# An antibody against a Dictyostelium bromodomain

The surface this antibody covered ran from an acidic edge, across tyrosine-rich loops, to a small hydrophobic patch on a helix. It belonged to the bromo domain of DDB_G0285837, a bromodomain and WD repeat-containing protein from Dictyostelium discoideum.

Our target was: EKIENLKKEMKEFLENDEITDIYSEPVDLKLYPLYIRFVPHPMDISTIIKRLESSYYRSLDAIYFDAKLIMIDAYVYNKPNTMVAKNSKLVFHRISDILKEA

The starting antibody Fv was: VH: QITLKESGPTLVKPTQTLTLTCTFSGFELRKSYVHVSWIRQPPGKALEWLASIYSADEKIYNPSLKSRLTVTKDTSKNQVVLTMTNMDPVDTATYYCARFQFRSADYWGQGTLVTVSS VL: DIQMTQSPSSLSTSVGDRVTITCRASQDIRLALAWYQQKPGKAPKLLIYDATILKSGVASRFSGSGSGTDFTFTISSLQPEDVATYFCQQQWDDPVTFGQGTKLEIK

Structure prediction before any mutation:
Amino acid sequence: EKIENLKKEMKEFLENDEITDIYSEPVDLKLYPLYIRFVPHPMDISTIIKRLESSYYRSLDAIYFDAKLIMIDAYVYNKPNTMVAKNSKLVFHRISDILKEA
Amino acid sequence: QITLKESGPTLVKPTQTLTLTCTFSGFELRKSYVHVSWIRQPPGKALEWLASIYSADEKIYNPSLKSRLTVTKDTSKNQVVLTMTNMDPVDTATYYCARFQFRSADYWGQGTLVTVSS
Amino acid sequence: DIQMTQSPSSLSTSVGDRVTITCRASQDIRLALAWYQQKPGKAPKLLIYDATILKSGVASRFSGSGSGTDFTFTISSLQPEDVATYFCQQQWDDPVTFGQGTKLEIK
């Protein structure tokens, strides 16, 4: 019940909110093979949803950590004051809010 | 096939406002890590980035020109519009729109030369 | 703003020669560097992104190297069609900034 509501809210966020667009899918490592050198733990919204669907997470804290990785990774790959890095912070906070409502 | 094309006036008088339209095809701004940018090049000089716009209507402007620039989008028409106020002869340049994927511009329009003279 | 400084500003050399152009950033930009080719009257064409990755369809004689602040663009054997101006560009930080360009000519 709580997991099903969480899946629904995360999918609606991904589908409907344009701030997710940069972080909606995994970085294509065939196009950007050097990305993993700086970001050893890539994360994106679609991966979180897939992990929810497969019952990967054992706690809400595990989900929260993956959501925080989206922001951490963006701050590693971009200078912190860039629009892309700031956008990732908004994405993380929005996911945090979704987790609180669960 | 990904294309971008700039359209608008080629001659503008000093103090007038320039409006340029970038029409693109072969990609969408939604659900992607691309953005559209405006870049200009005065004859014989370096490229100068002007503005970028993302799908979430997030906009970044060149700080030295910010008060004169506005960028907007119309996703239903696959268009991005640049407005630049108070044109001056020093603004004479070729104006390009380009698609940035991550941090580099992988597709460019052919450019349009805008001449500012009285 | 991150300043991008290219050297040399112009270069004249012979077909078949190895060409080297450098780009220096005013601060560490990791690998966030691209190289473009621009022929007269044409838009720039992306050759290399992430400092070293050759864009699909670009000739293998072009290559890039470096990280941090010092970057190098190389043409292993100059061809007549390579006459152009070459630019570097960064977006480690906003705003996007470009080098001033290197004009390449054949003797």
């Amino acid at each position: 019940e709580k997991i099903e509501n969480l899946k629904k809210e995360m999918k609606e966020f991904l589908e409907n909110d344009e701030i997710t667009d940069i972080y909606s899918e995994p970085v294509d490592l065939k196009l950007y093979p050097l990305y993993i050198r700086f970001v050893p733990h890539p994360m994106d919204i679609s991966t979180i949803i897939k992990r929810l669907e497969s019952s990967y997470y054992r706690s809400l804290d595990a989900i929260y950590f993956d959501a925080k990785l989206i922001m951490i990774d963006a701050y590693v790959y971009n200078k912190p004051n860039t629009m892309v890095a700031k956008n990732s912070k908004l994405v993380f906070h929005r996911i945090s809010d979704i987790l609180k409502e669960a | 096939q990904i294309t971008l094309k700039e359209s608008g006036p080629t001659l503008v008088k000093p103090t007038q406002t320039l409006t340029l339209t970038c029409t693109f095809s072969g990609f969408e701004l939604r659900k992607s890590y691309v953005h559209v940018s405006w870049i200009r090049q005065p004859p014989g000089k370096a490229l100068e980035w002007l503005a970028s716009i993302y799908s979430a209507d997030e906009k970044i402007y060149n700080p030295s020109l910010k008060s004169r620039l506005t960028v907007t989008k119309d996703t239903s028409k696959n268009q991005v519009v640049l407005t630049m106020t108070n044109m001056d002869p020093v603004d004479t340049a070729t104006y390009y729109c380009a698609r940035f994927q991550f941090r580099s511009a992988d597709y460019w329009g052919q450019g349009t030369l805008v001449t500012v003279s009285s | 703003d991150i300043q991008m400084t290219q050297s040399p500003s112009s270069l004249s050399t012979s077909v078949g020669d190895r060409v080297t152009i450098t780009c220096r950033a005013s601060q560490d930009i990791r690998l966030a560097l691209a190289w473009y080719q621009q022929k007269p009257g044409k838009a720039p064409k992306l050759l290399i992104y992430d400092a070293t990755i050759l864009k699909s369809g670009v000739a293998s004689r072009f290559s890039g190297s470096g990280s941090g602040t010092d970057f190098t663009f190389t043409i292993s054997s100059l061809q007549p069609e390579d006459v152009a101006t070459y630019f570097c560009q960064q977006q480690w930080d906003d705003p996007v900034t470009f080098g001033q360009g290197t004009k390449l000519e054949i003797k």

Every structure and binding effect here was computed, and none has been tested at the bench. I'll call antibody residues heavy or light, numbered sequentially along each chain; all others are the target's. Each mutant was made from the best design so far, the template, and compared with it.

## Tyr77 and the acidic edge

Against the target, glutamate in place of heavy Arg103 made for a far worse predicted binder. This CDR-H3 arginine had rested on Tyr77 and hydrogen-bonded to its side chain and backbone. The mutant could not be placed reliably, so I can't describe its contacts.

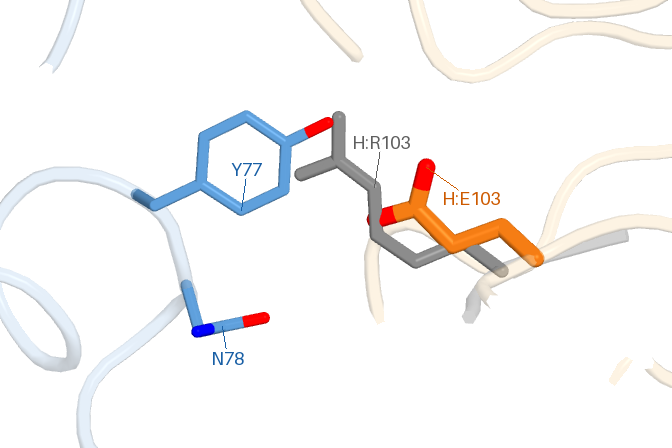
Glutamate (orange) in place of heavy Arg103 (gray), with target Tyr77 and Asn78 in blue. Each close-up shows one of several predicted models, with close polar atoms joined by dashes; the description keeps to bonds found in a majority of the models.

The binder bearing tyrosine in place of heavy Arg30 was predicted to stick less well than the template. In CDR-H1, arginine had lain against Glu18 and formed a salt bridge with Asp21. Tyrosine found no lasting partner, suggesting that a neutral ring suited this acidic edge poorly.

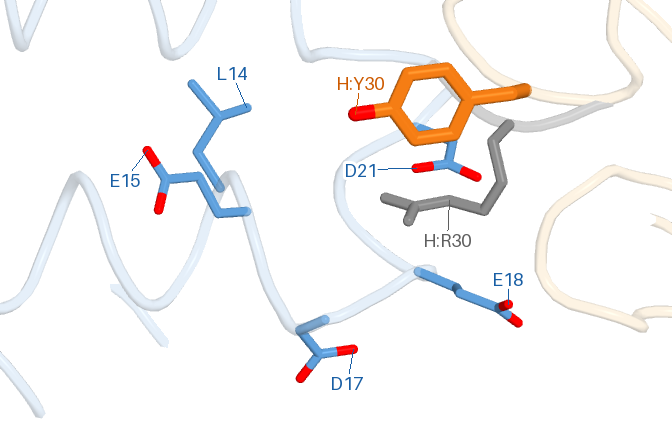
Tyrosine in place of heavy Arg30, with target Glu15, Glu18 and Asp21.

The mutant with lysine in place of heavy Ser32 showed better computed binding and became the template. Serine had only grazed Asp21 and Ile22. Lysine made a backbone-to-backbone hydrogen bond with Asp21 and a salt bridge with Glu25, while neighboring heavy Tyr33 gained contacts with Asn78 and Val84.

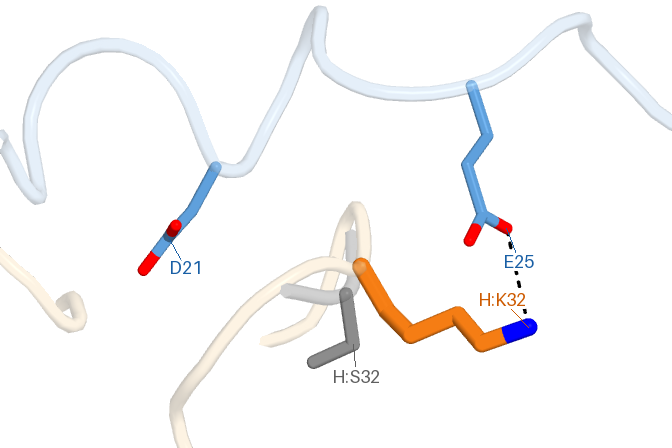
Lysine in place of heavy Ser32, with target Asp21 and Glu25.

## The loops bearing Lys79 and Glu25

Next came serine in place of light Asp93, which roughly matched the template in modeled binding and was not kept. This CDR-L3 position gave up its salt bridge to Lys79 but still touched that residue and gained a hydrogen bond to Asn81, perhaps an even trade.

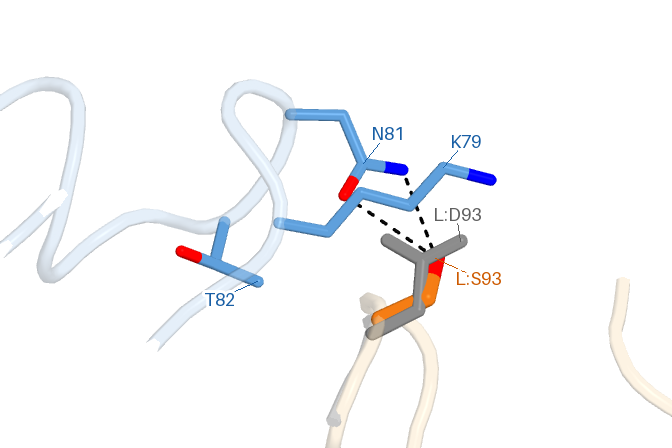
Serine in place of light Asp93, with target Lys79, Asn81 and Thr82.

Glycine in place of heavy Lys32 was expected to make little difference to binding, and lysine stayed. The Glu25 salt bridge vanished, but the backbone bond to Asp21 survived. I infer that the main chain mattered more here than the charge.

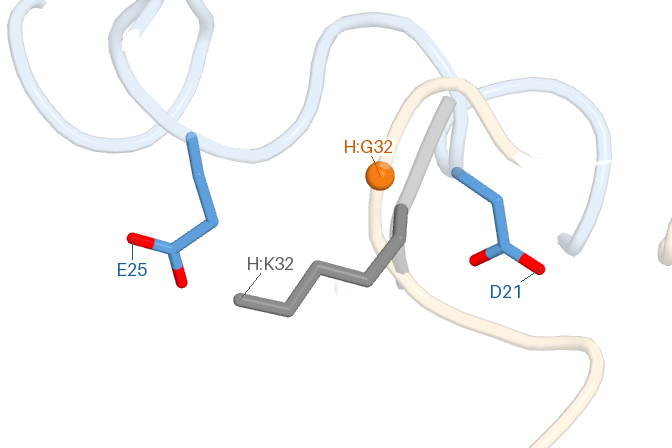
Glycine in place of heavy Lys32, with target Asp21 and Glu25.

## The Met83 patch and the tyrosine cluster

Tryptophan in place of heavy Tyr54 made for a worse predicted binder. Both CDR-H2 rings lay against Ile22, Met83 and Val84, but heavy Tyr33 lost Asn78 and Val84, and heavy Phe102 lost Val27. The larger ring may have unsettled its surroundings, although heavy Lys32 gained contacts.

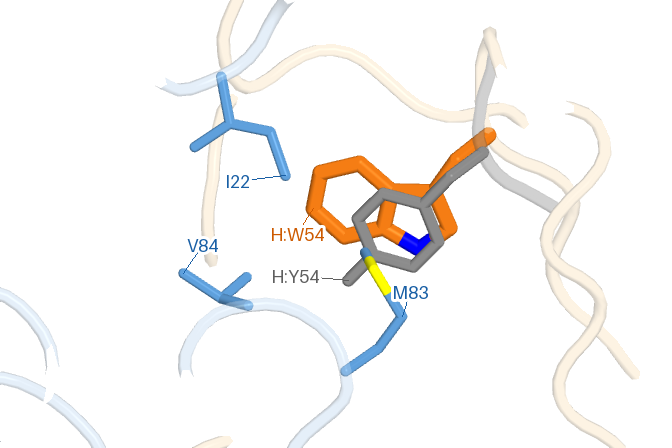
Tryptophan in place of heavy Tyr54, with target Ile22, Met83 and Val84.

The binder bearing glutamine in place of heavy Glu58 was predicted to stick better, and it became the template. Either residue touched Met83 and hydrogen-bonded to Asn87, so the direct contacts didn't explain the gain. Shedding a negative charge may have helped near an acidic surface. CDR-H1 also rearranged: the backbone of heavy Tyr33 bonded to Asp21, while heavy Arg30 lost its salt bridge there.

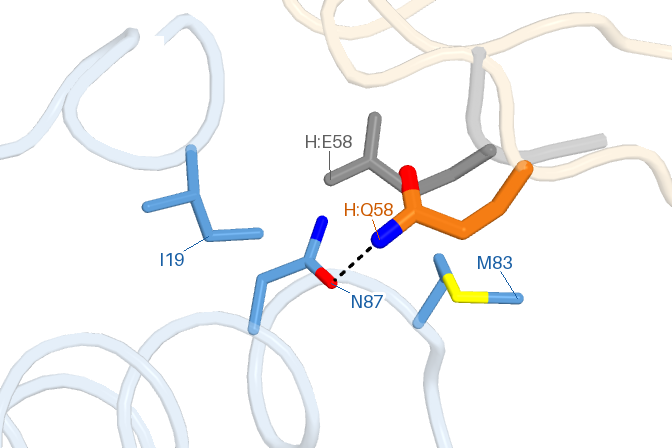
Glutamine in place of heavy Glu58, with target Ile19, Met83 and Asn87.

The mutant with aspartate in place of heavy Phe102 showed far poorer computed binding. The CDR-H3 phenylalanine had nestled among Val27, Tyr32 and Tyr77. Aspartate kept both tyrosines and even hydrogen-bonded to Tyr77, but lost Val27. Burying a charge among these largely nonpolar groups was probably costly.

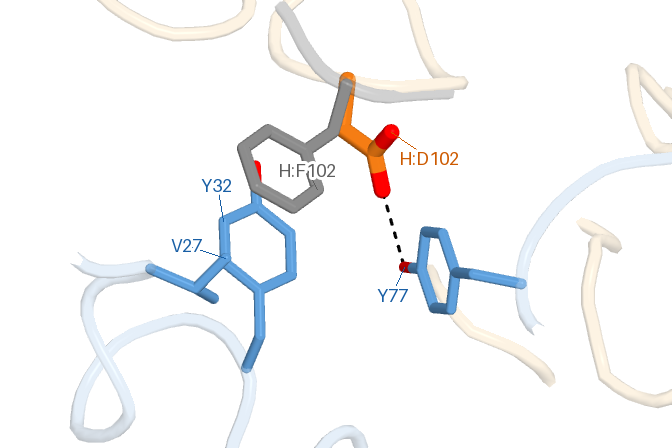
Aspartate in place of heavy Phe102, with target Val27, Tyr32 and Tyr77.

## Where CDR-H1 and CDR-H2 met the target

With threonine in place of heavy Ser55, the binder about matched the template in modeled binding, and serine stayed. Threonine still touched Asp21 but lacked serine's hydrogen bond to it, so that bond seemed dispensable.

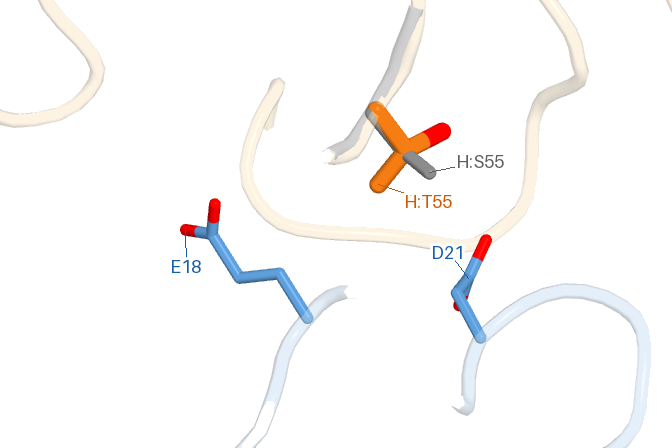
Threonine in place of heavy Ser55, with target Glu18 and Asp21.

Asparagine in place of heavy Arg30 was expected to impair binding severely. In this template, arginine hydrogen-bonded to the backbone of Glu15. The shorter, neutral asparagine merely brushed Asp21, and the backbones of heavy Lys32 and heavy Tyr33 lost their bonds to that aspartate. Arginine may have helped position the loop.

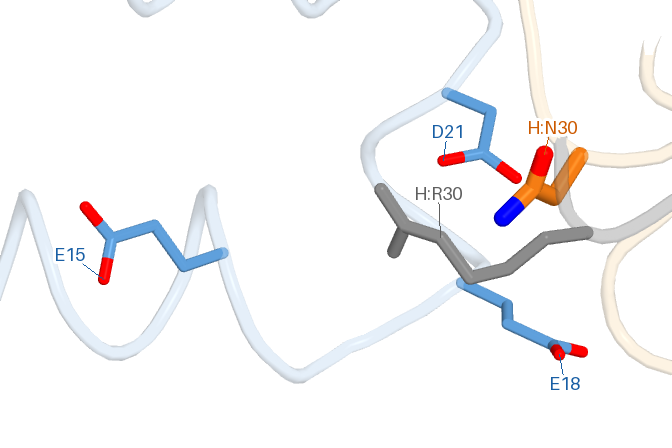
Asparagine in place of heavy Arg30, with target Glu15, Glu18 and Asp21.

Phenylalanine in place of heavy Tyr54 made for an essentially unchanged binder in the predictions, and was not kept. Either ring leaned on Met83, suggesting that the hydroxyl added little.

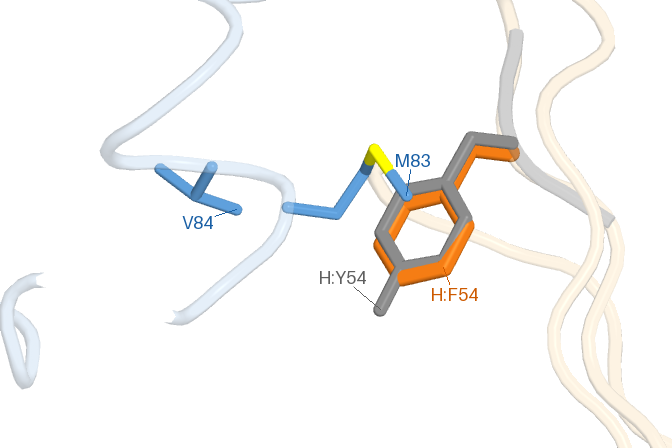
Phenylalanine in place of heavy Tyr54, with target Met83 and Val84.

The binder bearing tyrosine in place of heavy Arg30, now made from the updated template, was predicted to stick far less well. The ring settled against Asp21, but the bond to Glu15 was gone, along with the same backbone bonds that asparagine had cost. New hydrogen bonds from heavy Tyr33 apparently could not compensate.

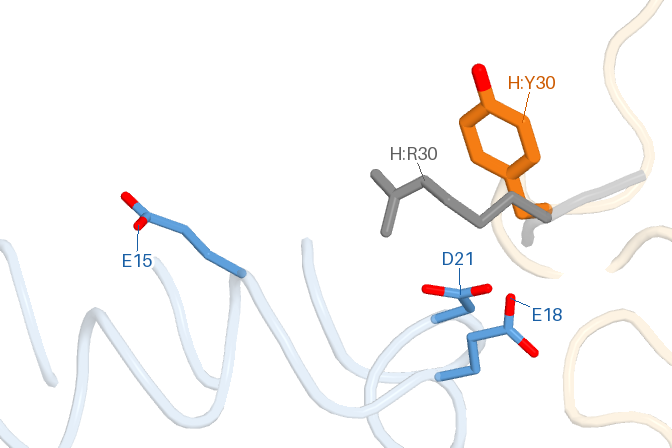
Tyrosine in place of heavy Arg30, with target Glu15, Glu18 and Asp21.

The mutant with glycine in place of heavy Lys32, also revisited, showed about the same computed binding. Again the Glu25 salt bridge went while the backbone still bonded to Asp21, supporting our earlier reading. The template kept lysine.

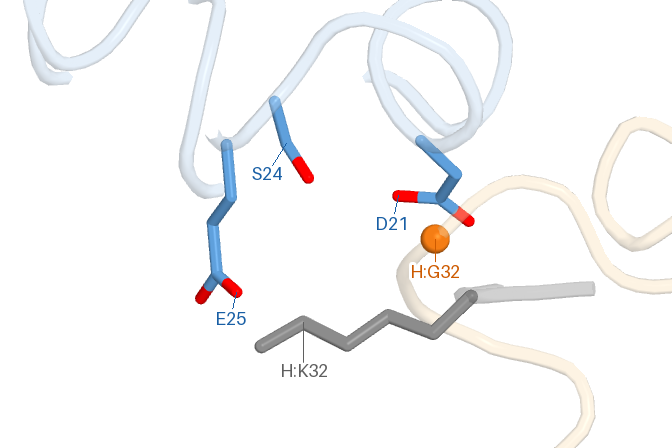
Glycine in place of heavy Lys32, with target Asp21, Ser24 and Glu25.

## CDR-H3 around Tyr77

Then came phenylalanine in place of heavy Arg103, which fell far short of the template in modeled binding. Its ring still lay on Tyr77 but could make none of arginine's hydrogen bonds. Packing alone seemed insufficient here.

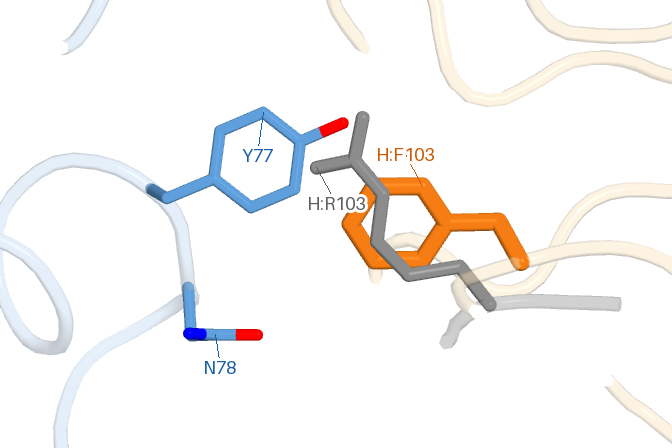
Phenylalanine in place of heavy Arg103, with target Tyr77 and Asn78.

Glutamate in place of heavy Arg103, retried on this template, was again expected to impair binding greatly. It only skimmed Tyr77 and Asn78. A carboxylate cannot donate a hydrogen bond to a backbone carbonyl as arginine can, which may explain the loss.

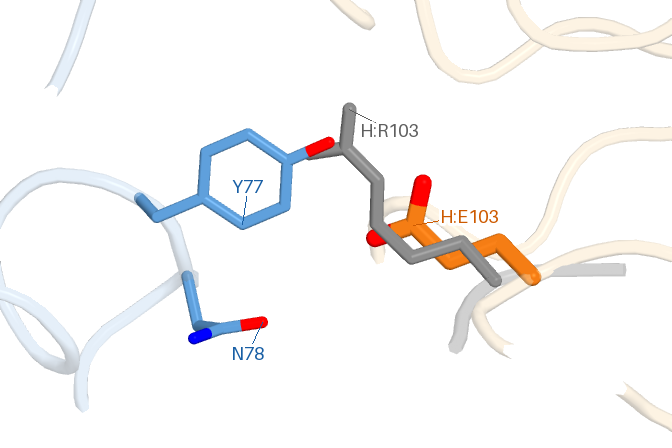
Glutamate in place of heavy Arg103, with target Tyr77 and Asn78.

Methionine in place of heavy Phe102 made for a better predicted binder, which became the template. It kept the contacts with Val27, Tyr32 and Tyr77 and also reached Tyr35. A flexible hydrophobic chain probably fitted this cluster more closely than a rigid ring.

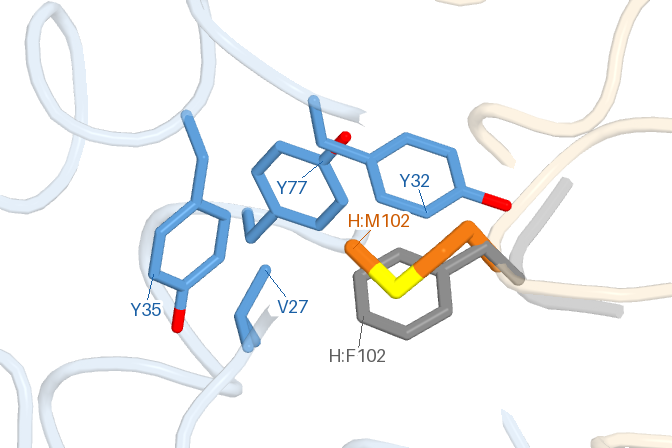
Methionine in place of heavy Phe102, with target Val27, Tyr32, Tyr35 and Tyr77.

The binder bearing histidine in place of heavy Arg103 was predicted to stick about as well as the template, and arginine stayed. Histidine still rested on Tyr77 and bonded to its backbone, exchanging the side-chain bond for one to Asn78. Donating a hydrogen bond thus seemed more important than carrying a full positive charge.

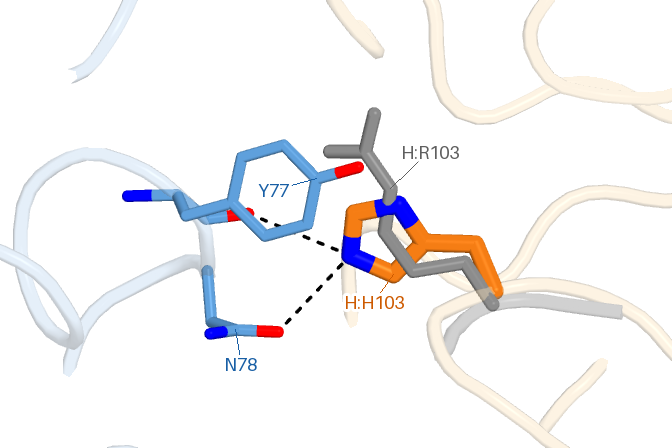
Histidine in place of heavy Arg103, with target Tyr77 and Asn78.

## The whole interface

The best design carried lysine in place of heavy Ser32, glutamine in place of heavy Glu58 and methionine in place of heavy Phe102. Its interface was modeled confidently, and its predicted binding was far better than at the start.

Its sequence was: VH: QITLKESGPTLVKPTQTLTLTCTFSGFELRKKYVHVSWIRQPPGKALEWLASIYSADQKIYNPSLKSRLTVTKDTSKNQVVLTMTNMDPVDTATYYCARFQMRSADYWGQGTLVTVSS VL: DIQMTQSPSSLSTSVGDRVTITCRASQDIRLALAWYQQKPGKAPKLLIYDATILKSGVASRFSGSGSGTDFTFTISSLQPEDVATYFCQQQWDDPVTFGQGTKLEIK

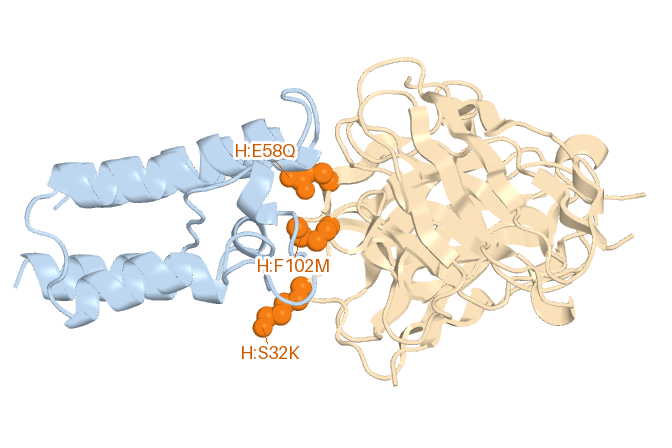
The final complex, with the target pale blue, the binder pale orange and the changed side chains as orange spheres.

So what did this target want? In CDR-H3, the predictions favored a hydrophobic side chain at heavy 102, preferably methionine, and arginine or histidine at heavy 103 to bond with the backbone of Tyr77. Along the acidic edge, they favored arginine at heavy 30 and a backbone bond to Asp21 from heavy 32, which lysine or glycine supplied. Beside Met83, they favored tyrosine or phenylalanine at heavy 54 and neutral glutamine at heavy 58.

Heavy 55 tolerated threonine, and light 93 tolerated serine. Light Trp92 lay across Tyr77, Asn78 and Lys79, but was never varied. The predictions argued against aspartate at heavy 102, glutamate or phenylalanine at heavy 103, tyrosine or asparagine at heavy 30, and the bulk of tryptophan at heavy 54.